A minibinder for a Corynebacterium Asp23/Gls24 family envelope stress response protein

Target sequence: MQDPVPLSVADAVAAAVVSLPGVSTLHAGQYGELALLYPGRRIPGLRLADGHLEVHVVLDLHILGTDTPLTTLAESIRSAAQPHSPFPVDVIFADALSSHPFPTDEPRTHP

Starting binder, 68 residues: SLREEVKRLVRKLVKALFEKEKLGKSVKVAPGLEEKVIRDLEKFIDGVESEEELKKYKEILERRIKAQ

Co-folded model of the target and the binder:
Amino acid sequence: MQDPVPLSVADAVAAAVVSLPGVSTLHAGQYGELALLYPGRRIPGLRLADGHLEVHVVLDLHILGTDTPLTTLAESIRSAAQPHSPFPVDVIFADALSSHPFPTDEPRTHP
Amino acid sequence: SLREEVKRLVRKLVKALFEKEKLGKSVKVAPGLEEKVIRDLEKFIDGVESEEELKKYKEILERRIKAQ
Repeated sequence: MQDPVPLSVADAVAAAVVSLPGVSTLHAGQYGELALLYPGRRIPGLRLADGHLEVHVVLDLHILGTDTPLTTLAESIRSAAQPHSPFPVDVIFADALSSHPFPTDEPRTHP
Repeated sequence: SLREEVKRLVRKLVKALFEKEKLGKSVKVAPGLEEKVIRDLEKFIDGVESEEELKKYKEILERRIKAQ
């Protein structure tokens, strides 16, 4: 079956989203089942559902050491993806990851 | 104990992060993600041997909670 999302859309959305601070990668589902499929290509973390392009992301937990609200990150993801997509973009935070969740030796500039 | 206090602050911050921000209709959080984040961070804190580092994490967490 033909995927209704063109490969060029999937490529552009995936590239734009994975480059954002706070995004570790796109999430292919718990068993790797979540992807758009094309001949010789697989774009994980994207799904067309009910006319919306879902973007499933893995959070980078370093955000806990920042003042960035989750809503601000979600809007950044949508803003990066939406210009490339003819479908309304939905953001799904599917998982979270980090080897360094807190700053441990961040210097303060105050004496 | 200091480790248990840091874990309590972790839970408080993570719950605030996922609830307080009132995500829009076009944003979803996978079922169980909040709990996974808490579990992963508690595991990280359990691996911290330095009391000095635990005190640093406590201060960071307290500031982030107040900033919410």

The site includes a target strand, V91 to F93, a helical surface from L61 to A74, and a loop running through P101 and F102. The binder pairs a short strand with the target's and surrounds it with three helices. All structures here are computed, and changes in binding are judged by prediction, with no laboratory measurement.

Each mutant is built on the best design so far and compared with it. Residues belong to the binder unless marked as the target's.

L13I+L23M+Y57W ranks about level with the starting design. W57 reaches target P101 as well as F102, and M23 keeps the leucine's contacts, but I13 largely withdraws from target L64. The small gains and losses may cancel, and the starting design stays.

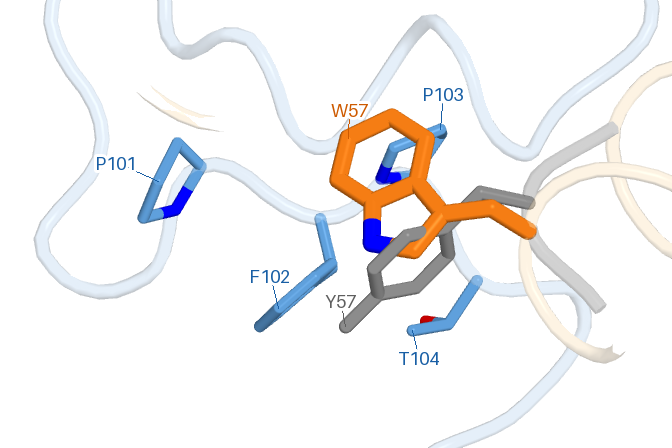
Y57W beside target P101 and F102, with the old side chain gray, the new one orange and target residues blue. Throughout, dashed lines are the polar contacts of just the one model drawn; the discussion ignores those that don't recur across predictions.

For L33M+D40M+F44L the predicted effect is neutral. The flexible methionines spread further, M33 adding target L59 and A96, and M40 meeting target L61, A96 and L97. The smaller L44 gives up target F102, possibly offsetting them.

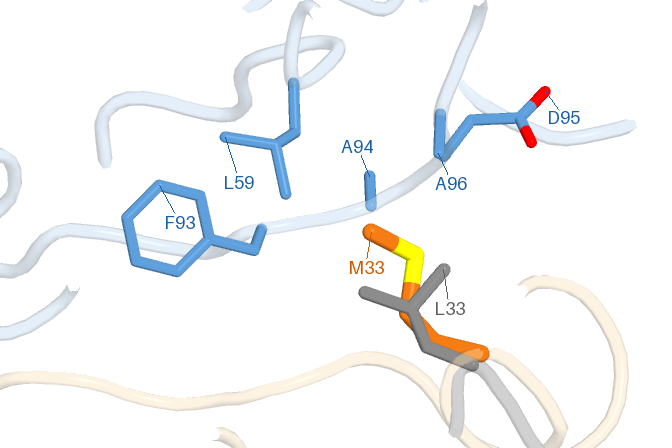
L33M among target L59, F93, D95 and A96.

L23A+S26Q+R64I also leaves the rank essentially unchanged. A23 leaves target L70 and T71, Q26 drops the hydrogen bonds to target R78 and V91, and I64 cannot form the arginine's salt bridge to target D67. These contacts appear dispensable in the starting design.

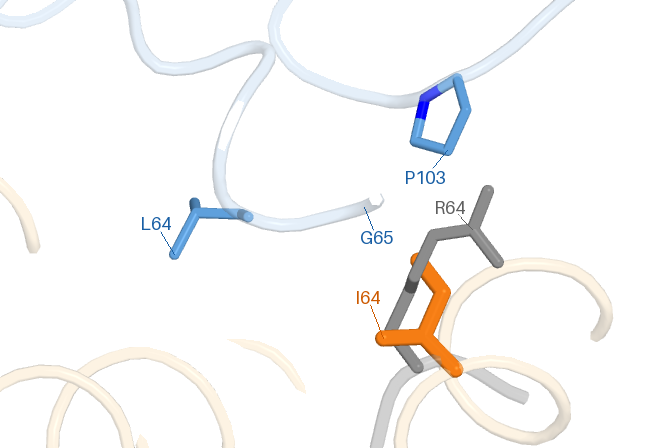
R64I near target L64, G65 and P103, with the old binder laid onto the new pose.

L23W+L33K+I60L ranks far lower. W23 finds no stable partner, although losing that position's contacts was tolerated with alanine, while L60 rests on target P103. K33 loses the leucine's contact with target F93, and a charge replacing the hydrophobic cover of this ring is a plausible cost.

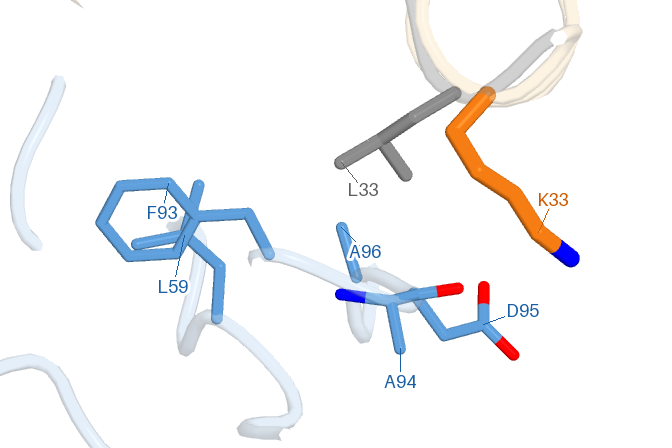
L33K near target F93, A94 and D95.

V27Y+F44Y+R64F ranks higher and becomes the best design so far. Where valine touched only target A74 and F93, Y27 also reaches L70, T71 and V91, bridging the target's helix and strand. Y44 adds a hydrogen bond to target H100, and F64 exchanges polar contacts for packing against target L64 and P103. Broader aromatic coverage probably helps, though the three contributions cannot be separated.

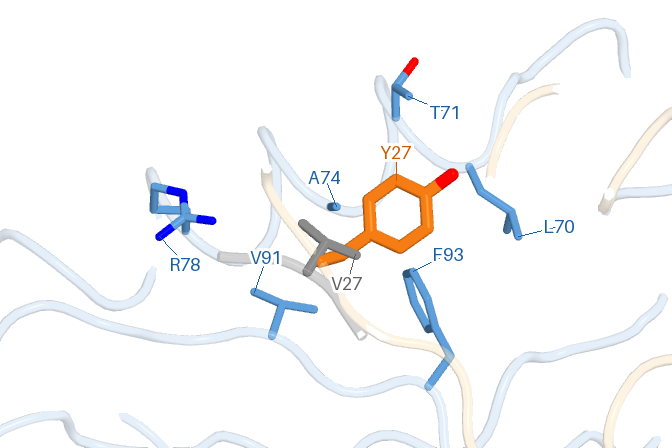
V27Y among target L70, T71, A74, V91 and F93.

The predicted effect of S26P+V48T+Q68M is negative. P26 keeps the backbone hydrogen bond to target R78 and adds contact with target T71, while T48 and M68 have no lasting partners. The contacts offer no clear explanation.

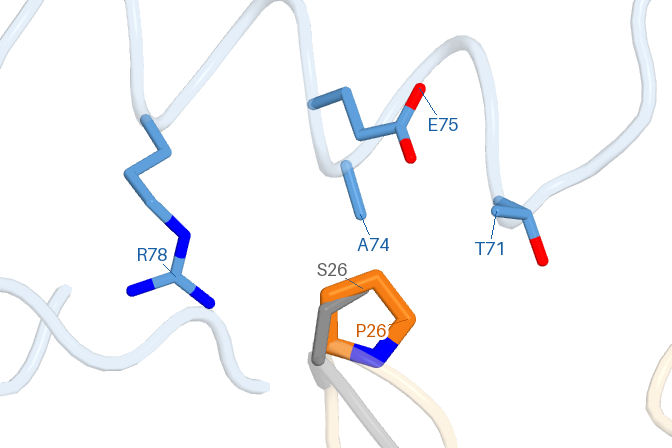
S26P beside target T71 and R78.

L13P+L17I+L41F ranks lower too. Both P13 and I17 retreat from target L64, and F41 trades target F102 for I63. Proline, which lacks a backbone amide hydrogen, may also disturb the first helix.

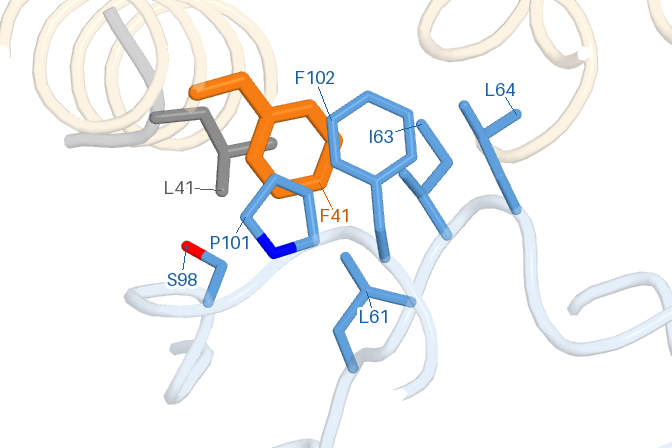
L41F near target I63, P101 and F102.

With L17R+K20I+R39K the design ranks lower. Positions 20 and 39 stay clear of the target. R17 gains a salt bridge to target D67 but abandons the leucine's contacts with target I63 and L70, suggesting that an ion pair is poor compensation for hydrophobic packing here.

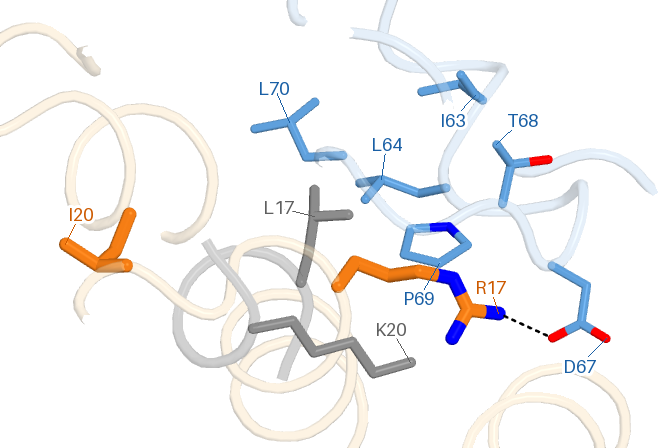
L17R and K20I near target I63, L64, D67 and L70.

L13A+E21K+Q68M has a positive predicted effect and takes over as the best design so far. The pose shifts: A13 releases target L64, M68 settles against target P69, and D40 and A67 meet target S98 and D67, respectively. K21 has no regular partner. Q68M also appeared in a lower-ranked mutant, so its value may depend on the new pose.

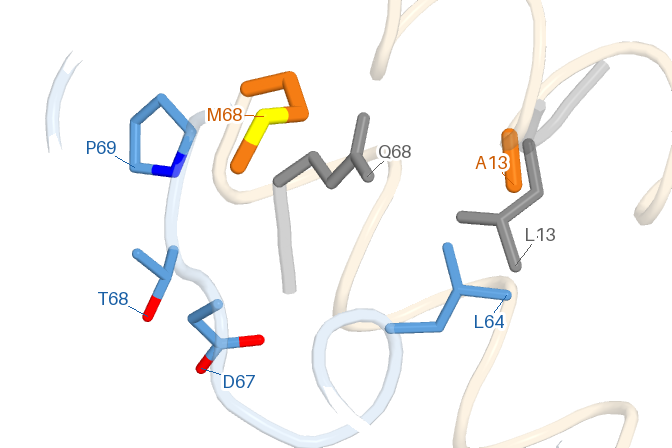
Q68M and L13A near target L64, D67 and P69.

K15S+Y27V+F64Q ranks much lower. Position 15 lies away from the interface, and Q64 still touches target L64. V27 again covers only target A74 and F93, surrendering L70, T71 and V91. This fits a need for a large side chain at 27, although the ring at 64 disappears as well.

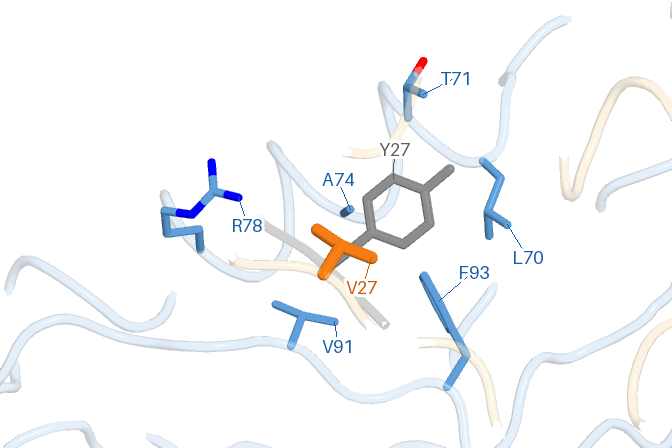
Y27V among target L70, T71, A74, V91 and F93.

For L17K+D40M+I60K the predicted effect is strongly negative. K17 leaves target L70 for hydrogen bonds to nearby backbone, and K60 swaps packing against target F102 and P103 for a hydrogen bond to the P103 backbone. M40 loses the bond to target S98. Lysine is costly to strip of water, which may outweigh its new bonds.

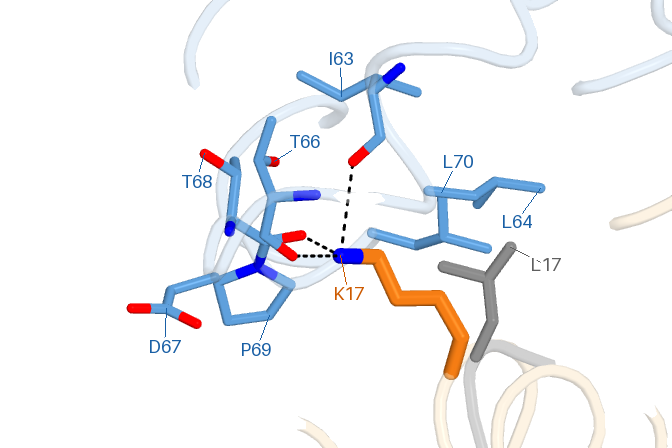
L17K near target I63, T66, T68 and L70.

V29M+A30V+K36V ranks far lower. M29 makes firmer contact with target F93 and V30 preserves the strand pairing, but V36 loses both the salt bridge to target D95 and the hydrogen bond to the target A96 backbone. That polar anchor is the clearest loss, though crowding by the larger residues remains possible.

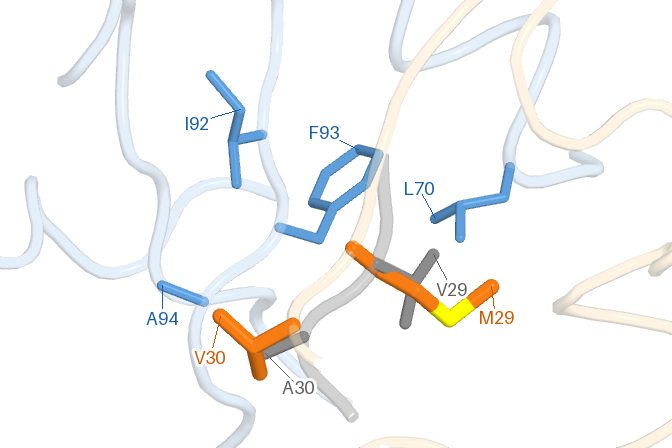
A30V and V29M beside target L70, F93 and A94.

F18A+Y27F+Y44L also ranks much lower. F27 retains the tyrosine's partners, whereas A18 no longer reaches target L70 and L44 lets go of target F102. Removing these two rings is a likely cause, although a similar loss at 44 was tolerated earlier and the missing hydroxyl at 27 could matter.

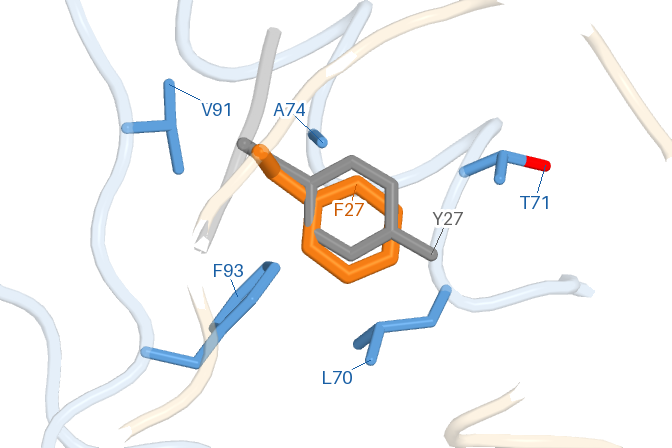
Y27F among target L70, T71, A74, V91 and F93.

K28L+R63N+F64L has a large negative predicted effect. L28 maintains the backbone pairing, and the new leucine at 64 still meets target L64. The visible loss is at 63, where arginine formed a salt bridge to target D67 and a hydrogen bond to the target G65 backbone. The shorter asparagine makes neither.

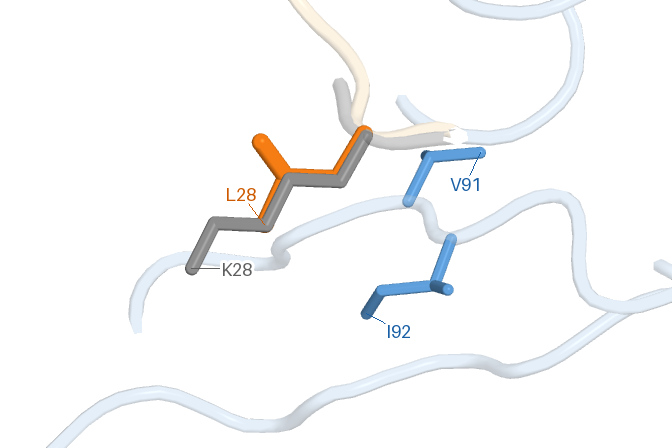
K28L beside target V91 and I92.

F18L+D40S+R63Y ranks lower. L18 only grazes target L70, S40 falls short of target S98, and Y63 loses the arginine's bonds to target G65 and D67. Each mutation weakens a contact, so the cost may be shared.

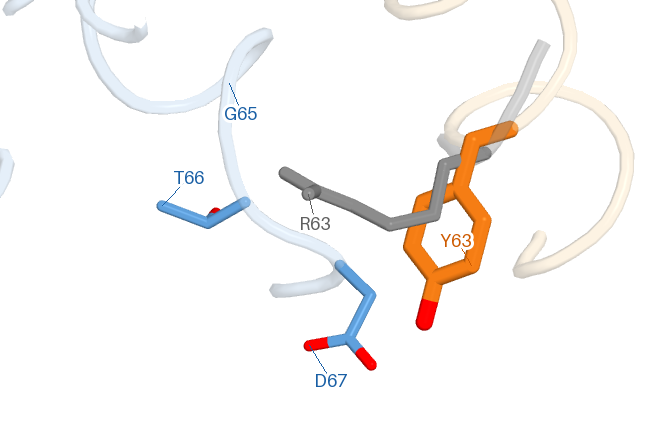
R63Y near target G65, T66 and D67.

Y27F+L33K+M68I ranks far lower, and its placement on the target is too uncertain for contacts to be read. The residues replaced had covered target F93 and P69, among others. L33K and Y27F have each now accompanied a large drop twice, though neither is tested alone.

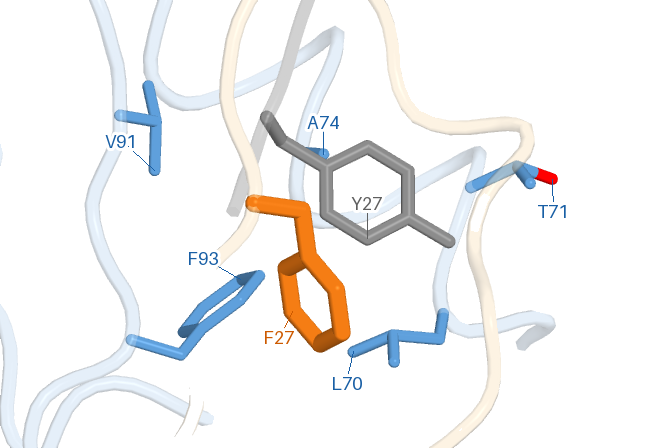
Y27F with target L70, T71, A74, V91 and F93.

The predicted effect of Y27I+K28N+A30P is negative. Like valine, I27 reaches only target A74 and F93. N28 keeps its backbone bonds, but P30 has no amide hydrogen to donate and loses the bond to target F93. Both the packing and the strand pairing are diminished.

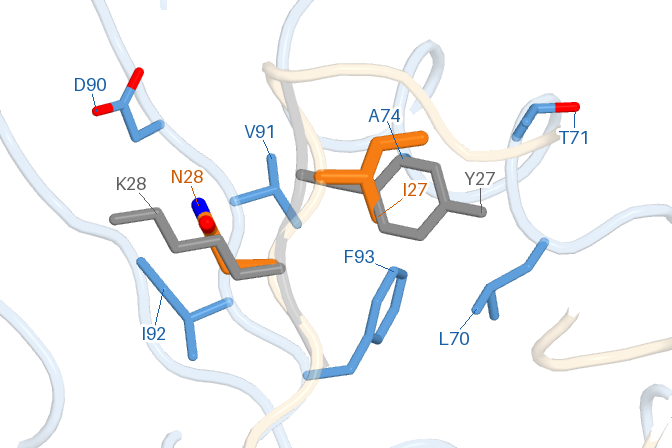
Y27I and K28N near target A74, V91, I92 and F93.

L17M+L23G+S26P ranks higher and is kept. Where leucine touched only target L70 in this pose, M17 also reaches L61, I63 and L64 and forms a backbone hydrogen bond with L70. G23 makes no contact, and P26 retains the bond to target R78. A long, flexible side chain filling this hydrophobic patch is the likeliest gain, though glycine and proline may also reshape the loop.

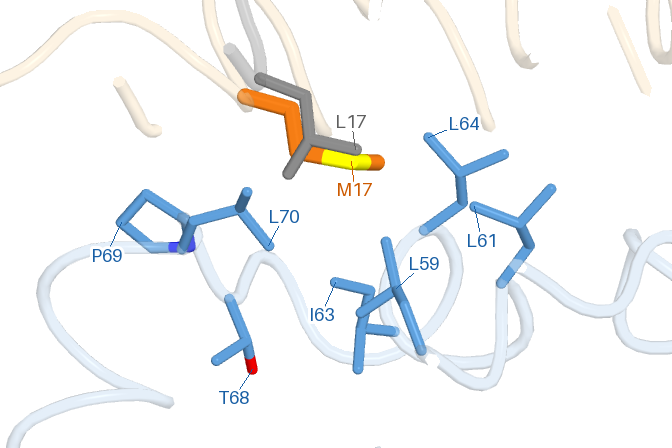
L17M among target L61, I63, L64 and L70.

This is the best design overall. It carries L13A+L17M+E21K+L23G+S26P+V27Y+F44Y+R64F+Q68M and ranks far higher than the start, with a confidently predicted interface.

Final sequence: SLREEVKRLVRKAVKAMFEKKKGGKPYKVAPGLEEKVIRDLEKYIDGVESEEELKKYKEILERFIKAM

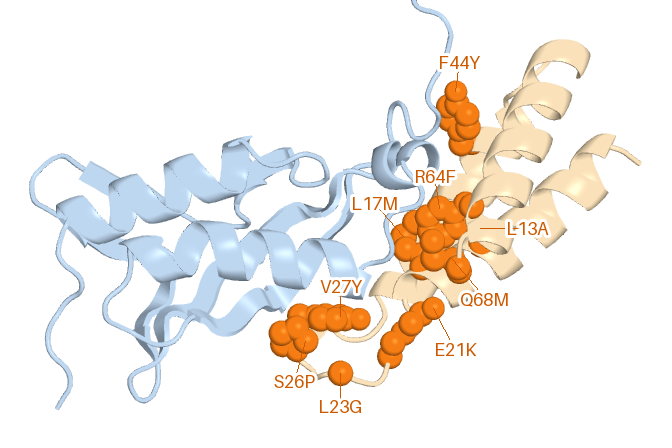
The final complex, with the target pale blue, the binder pale orange and side chains that differ from the start as orange spheres.

The predictions favor a paired strand flanked by broad hydrophobic contacts, with the caution that every mutation was tested alongside others. The backbone at 28 and 30 should stay able to bond with target V91 and F93, which argues against proline at 30. Tyrosine suits 27, spanning the target's helix and strand, and leucine or methionine suits 33, over target F93. Methionine at 17 and phenylalanine at 18 cover the patch around target L70. Y44, Y57 and I60 gather around target F102, and the higher-ranked designs all have phenylalanine at 64, against target L64.

Charge is favored at the margins, with K36 paired to target D95. Arginine at 63 is also worth keeping, although its bridge to target D67 is not a steady feature of the final model. The changes to avoid are positive charges at 17, 33 and 60 and smaller side chains at 18 and 27, all of which sacrifice hydrophobic contact and appear only in lower-ranked mutants.